The target, a putative zinc-finger domain-containing protein from Pasteurellaceae (possibly a single domain of it): MHCRQATRIISDSHERPLTLQEKVGLRLHLVTCPHCRNFKQNCGKLSQLMKEFAKNSKNKKAEVLSFRTNIASSIPLLKK

The starting minibinder, 74 residues long: EEESEAAAAEFAAEAERHRERIEDLARNGSREARRQARLTLSMASMIRSGPVNMTLRMLNKLKALLARLKAMMN

A model of the two together, with the target as the first chain:
């Protein structure tokens, strides 16, 4: 299994379940390849960030409504 | 595929154009800006080091990350 194939399989794993052959081949490759281990780690971090962005977008809608109400009340108080 | 390679190269080139600003965010930014900048630099470095074969969906995630960093730089 080459690095180009391993990086594709890592990327695919974020979109679909891997077959047994893919899982085994990738695991063996990751034992011997620091580059692909780093790539796997980075893809995991990237997917985690995208989940956080989606979650924050929903919370921002609720927070924005609250923020608008608080700003109307708070700005004169903060200044004065 | 060849479209994926072209998209990866475009990401790496765009990250290189803003490298100094991204590195500054990685050192001096907020907690989230540092985290995002470091991941961007690491992925760009890996793409430059050798061919990586990412799906287009993964590349779109990278593009979104870079766009978010660019907004923070303004």

The site is a helical surface of the target, with a polar stretch from Arg4 to Glu15 and a more hydrophobic one from His35 to Phe53. The binder meets it mainly through helix 2, helix 3 and the loop between them. All structures and binding effects here, however plausible, are computed rather than measured. Each round alters the parent sequence, meaning the best design so far.

## Round 1

Q: Suppose Met46Gln + Met58Lys were present. Binder Met46, in helix 2, touches target His35, Asn38 and Phe39; binder Met58, in helix 3, touches target His14, Cys43 and Leu46. Would this be a poorer binder?

A: Yes, it is predicted to be poorer, and the parent sequence stays. Both replacements keep those neighbours and add hydrogen bonds, but binder Lys61 loses its hydrogen bond to target Ser47, and binder Leu65 leaves target Leu46. Burying polar groups may cost more than the new bonds repay, though neither substitution is isolated.

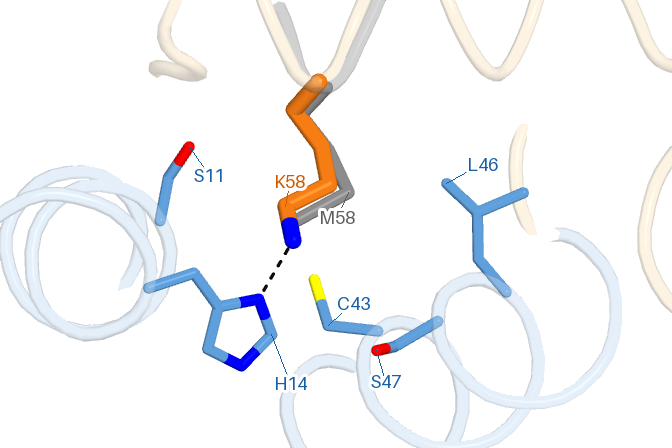
Met58Lys beside target His14, Cys43 and Leu46, with the old side chain gray, the new one orange and target residues blue. The close-ups each come from a single predicted structure, whose polar contacts are dashed; the text counts only contacts that most of the models share.

## Round 2

Q: Binder Leu62, in helix 3, rests against target Leu46. Does the Leu62Arg variant bind less well than the parent sequence?

A: Yes, less well in the prediction, so leucine stays. Arginine still reaches target Leu46, but binder Met58 no longer does, and binder Met43 loses target Phe39. A charge probably suits this hydrophobic patch poorly.

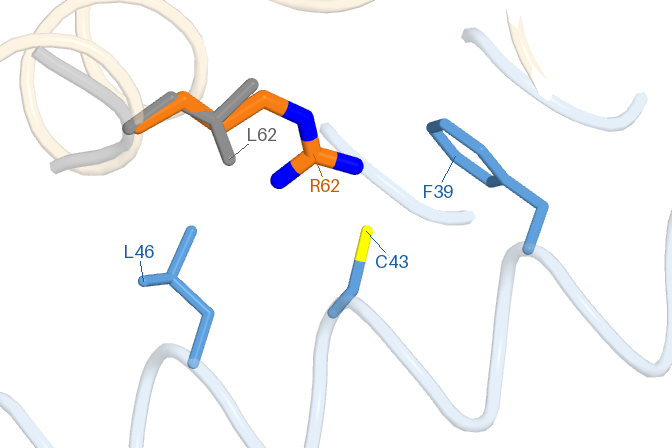
Leu62Arg with target Phe39, Cys43 and Leu46.

## Round 3

Q: Binder Glu32, in helix 2, lies near the similarly charged target Glu52, while binder Met58 touches target His14, Cys43 and Leu46. What does Glu32Gln + Met58Trp do to binding?

A: It weakens predicted binding and is dropped. The charge repulsion disappears, and tryptophan adds a hydrogen bond to the backbone of target Ser11. However, binder Thr55 and Lys61 lose hydrogen bonds to target Ser11 and Ser47, respectively. The bulky ring may displace its neighbours, but the two effects cannot be separated.

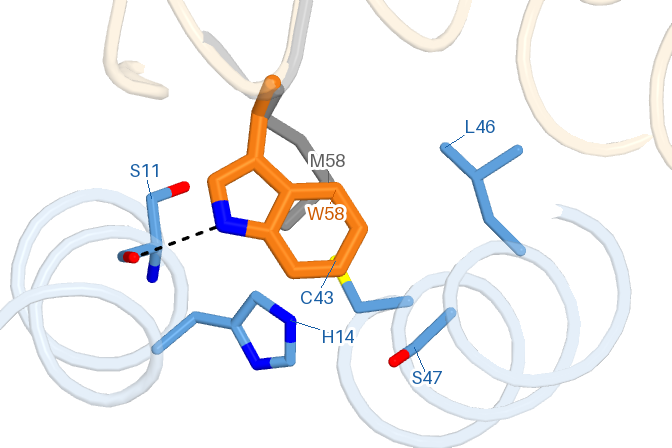
Met58Trp with target Ser11, His14, Cys43, Leu46 and Ser47.

## Round 4

Q: Suppose the binder loop carried Asn53Gln + Thr55Lys. Its Asn53 hydrogen-bonds to target Thr7 and Arg8, and its Thr55 to target Ser11 and Glu15. Would binding be poorer?

A: Yes, far poorer as modelled, and neither is kept. The variant cannot be placed reliably on the target, so its contacts are unknown. Longer side chains may disrupt the closely fitted hydrogen bonds.

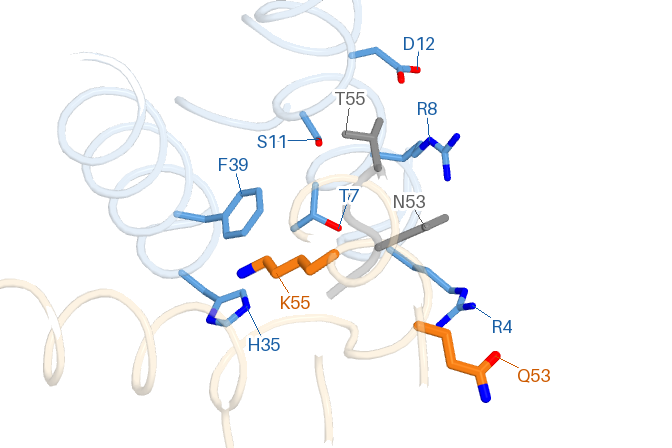
Asn53Gln + Thr55Lys laid onto the parent's pose, near target Thr7, Arg8, Ser11 and Asp12.

## Round 5

Q: Binder loop residue Met54 touches target Phe39, and binder Met58 touches target His14, Cys43 and Leu46. Does Met54Gln + Met58His bind less well than the parent sequence?

A: Yes, predicted binding is far weaker, and both methionines stay. No dependable bound arrangement emerges. Losing hydrophobic packing at either or both positions is a plausible cause.

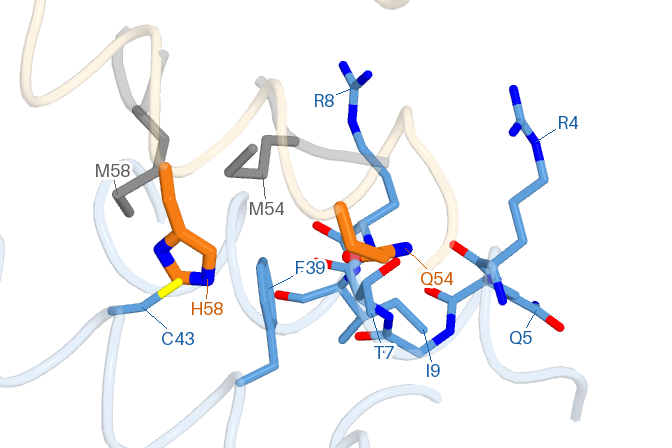
Met54Gln + Met58His laid onto the parent's pose, near target Thr7, Arg8, Phe39 and Cys43.

## Round 6

Q: Pro51, in the binder loop, only grazes target Arg4. What does Pro51Met do to binding?

A: It greatly strengthens predicted binding and joins the parent sequence. Methionine settles against target Cys3 and His35, and the backbones of binder Gly50 and Val52 gain hydrogen bonds to target Arg4. The longer side chain probably covers unused surface, while removing the rigid proline may let the loop adjust.

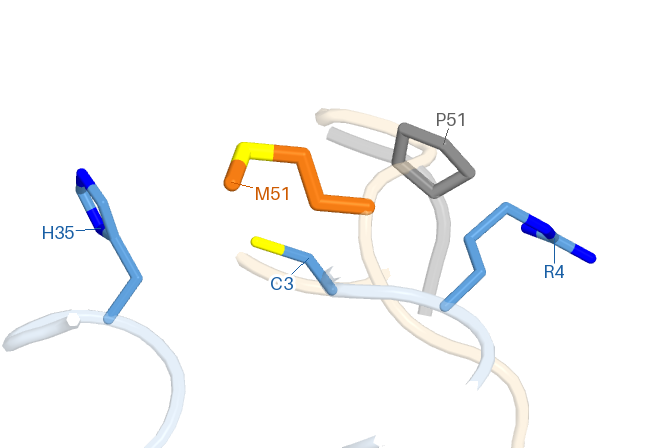
Pro51Met with target Cys3, Arg4 and His35.

## Round 7

Q: Suppose Ala6Arg + Leu59Ala were present, in binder helices 1 and 3. Neither original residue has a lasting target contact. Would this be a poorer binder?

A: No, it is predicted to be better, and both carry forward. Neither new residue steadily touches the target, and binder Val52 loses target Thr7. The contacts do not explain the gain.

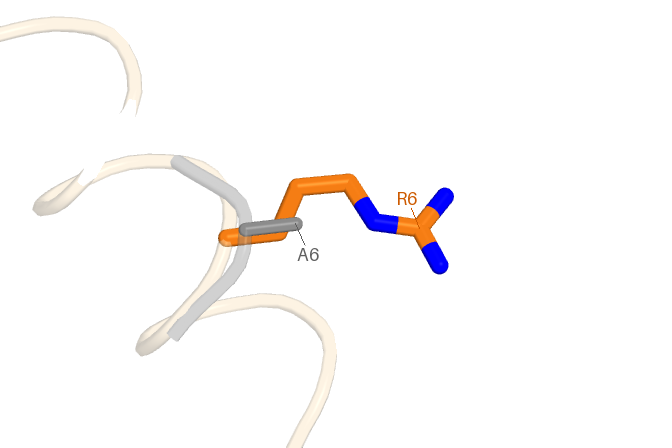
Ala6Arg, with no target residue close enough to draw.

## Round 8

Q: Binder Leu65, in helix 3, now touches target Leu46 and Phe53. Does Leu65Phe bind less well than the parent sequence?

A: Yes, less well by computation, so leucine stays. The ring additionally reaches target Leu49 and Met50, but binder Met58 loses target Leu46. The extra bulk may disturb neighbouring packing.

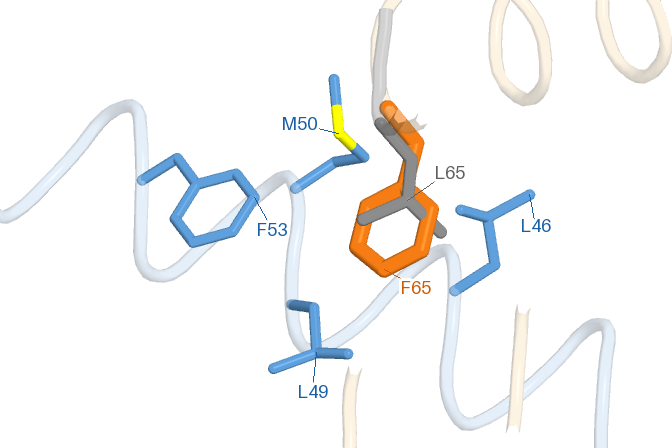
Leu65Phe with target Leu46, Leu49, Met50 and Phe53.

## Round 9

Q: Binder Gln36, in helix 2, lies against target Leu49 and Phe53. What does Gln36Met do to binding?

A: Nothing notable; predicted binding holds steady, and glutamine stays. Methionine touches the same residues, suggesting that either similarly sized side chain covers them adequately.

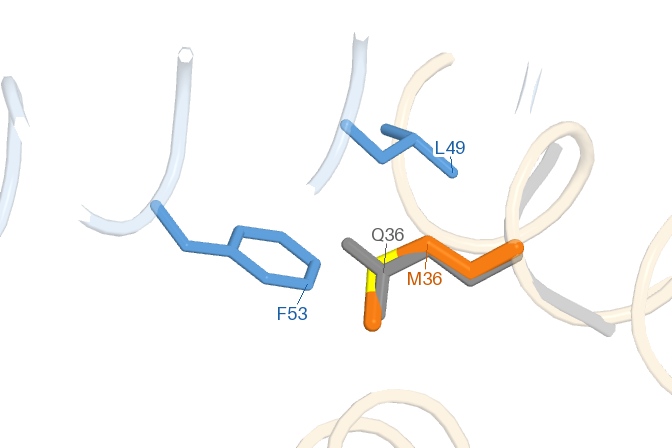
Gln36Met with target Leu49 and Phe53.

## Round 10

Q: Suppose the binder loop carried Asn53Ser. The asparagine touches target Arg4 and hydrogen-bonds to target Thr7 and Arg8. Would binding be poorer?

A: No, it is expected to be about as good, and the parent sequence stands. Serine loses the side-chain hydrogen bond to target Arg8 but keeps the backbone bonds, which probably matter more.

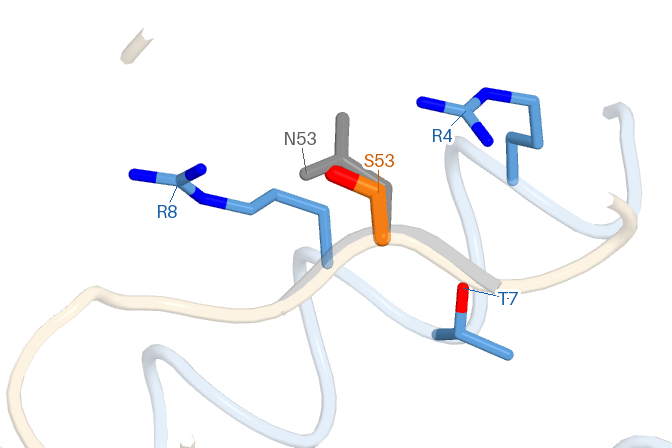
Asn53Ser with target Arg4, Thr7 and Arg8.

## Round 11

Q: Binder Arg57, in helix 3, leans on target Glu15. Does Arg57Lys bind less well than the parent sequence?

A: No, about as well in the prediction, and arginine stays. Lysine keeps the contact, likely because it too is long and positively charged.

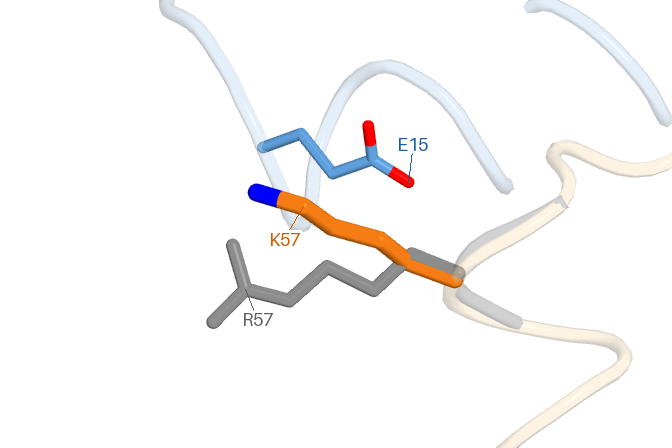
Arg57Lys with target Glu15.

## Round 12

Q: Glu1, at the binder's amino terminus, only brushes target Arg8. What does Glu1Ser do to binding?

A: It strengthens predicted binding and enters the parent sequence. Serine's contact with target Arg8 is just as marginal, so the interface offers no clear explanation.

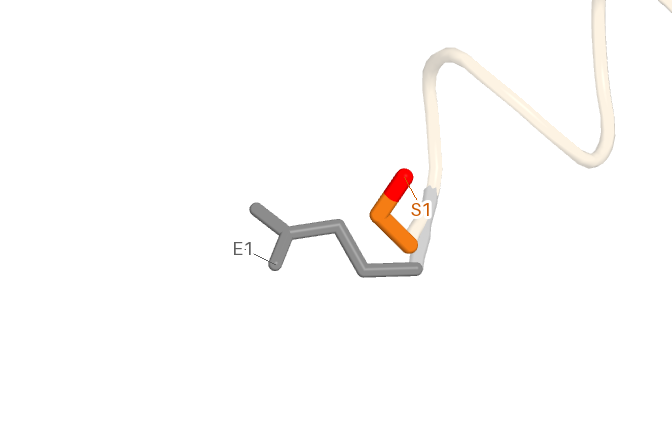
Glu1Ser, with no target residue close enough to draw.

## Round 13

Q: Suppose Ser1Trp + Met51Leu were present. Binder Ser1 grazes target Arg8, and binder Met51 rests on target Cys3 and His35. Would this be a poorer binder?

A: Yes, far poorer as modelled, and the pair is dropped. Tryptophan hardly meets target Arg8, while leucine keeps target His35 but loses Cys3. Leucine's shorter reach might matter, but either substitution could be responsible.

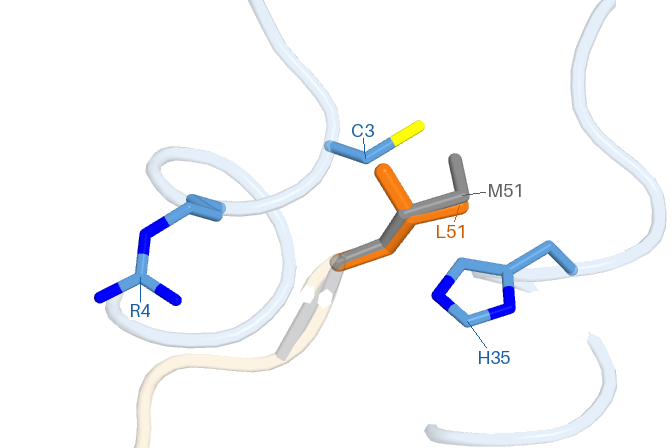
Met51Leu with target Cys3, Arg4 and His35.

## Round 14

Q: Binder Arg68, late in helix 3, touches target Phe53. Does Arg68Gly bind less well than the parent sequence?

A: No, computed binding is about the same, and arginine stays. Glycine gives up the contact, which suggests that this peripheral interaction contributes little.

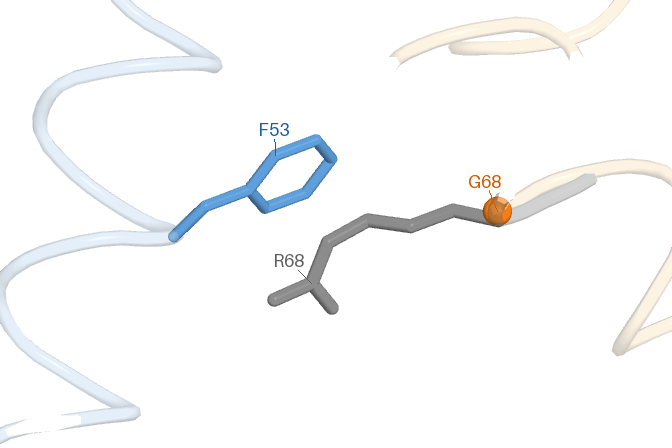
Arg68Gly with target Phe53.

## Round 15

Q: Binder Arg35, in helix 2, touches target Leu49 and forms a salt bridge with target Glu52. What does Arg35Gln do to binding?

A: Predicted binding holds steady, and the parent sequence is unchanged. Glutamine loses the bridge and scarcely reaches target Leu49, but binder Glu32 no longer sits near target Glu52. Lost attraction and relieved repulsion may cancel.

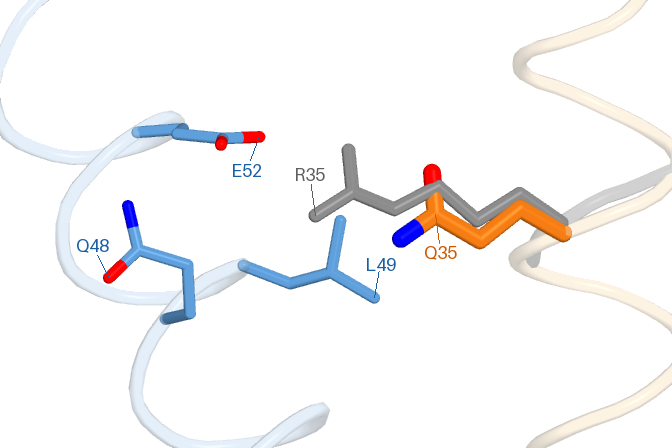
Arg35Gln with target Gln48, Leu49 and Glu52.

## Round 16

Q: Suppose Ser1Trp alone were present, replacing the binder's terminal serine, which grazes target Arg8. Would binding be poorer?

A: Yes, it is predicted to be far poorer, so serine stays. Tryptophan also only skims target Arg8, leaving the loss unexplained by contacts. This substitution could account for round 13 by itself, so the effect of Met51Leu remains unknown.

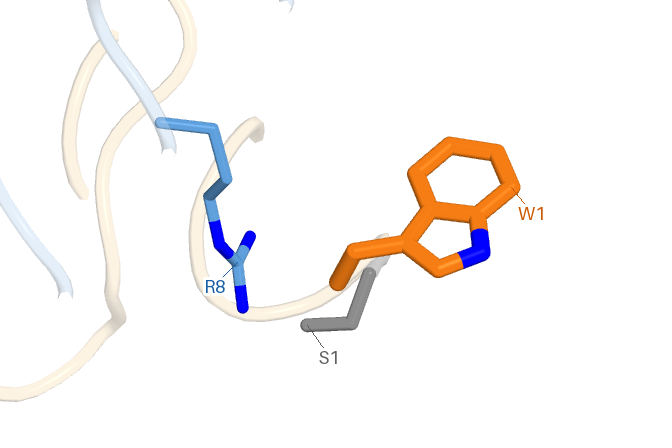
Ser1Trp with target Arg8.

## What the predictions favor

The best design carries Glu1Ser + Ala6Arg + Pro51Met + Leu59Ala and is predicted to bind far better than the start: SEESERAAAEFAAEAERHRERIEDLARNGSREARRQARLTLSMASMIRSGMVNMTLRMANKLKALLARLKAMMN

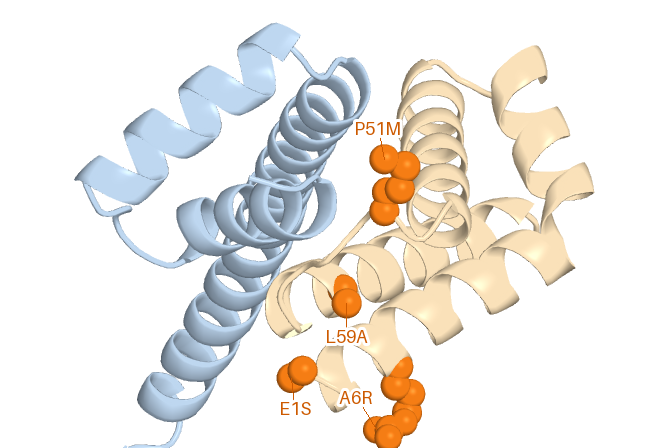
The final complex, with the target pale blue, the binder pale orange and side chains that differ from the start as orange spheres.

The predictions favor a binder loop fitted closely to the target's polar stretch. Binder Met51 gives the clearest gain, reaching target Cys3 and His35 while the adjacent backbone bonds to target Arg4. Binder position 53 accepts asparagine or serine, and binder Thr55 supplies hydrogen bonds to target Ser11 and Glu15. Lengthening both together is strongly disfavored.

Around target Phe39, Cys43 and Leu46, the predictions favor medium-sized hydrophobic side chains: binder Met46, Met54, Met58, Leu62 and Leu65, alongside the untested Leu39 and Met43. Evidence for the tested methionines comes only from paired substitutions. Binder positions 35, 36, 57 and 68 tolerate the replacements tried.

Away from the main contacts, the predictions favor binder Ser1 and the pair Arg6 and Ala59, for unclear reasons. They argue against tryptophan at binder position 1, arginine at 62 and phenylalanine at 65, even though that phenylalanine touches more of the target.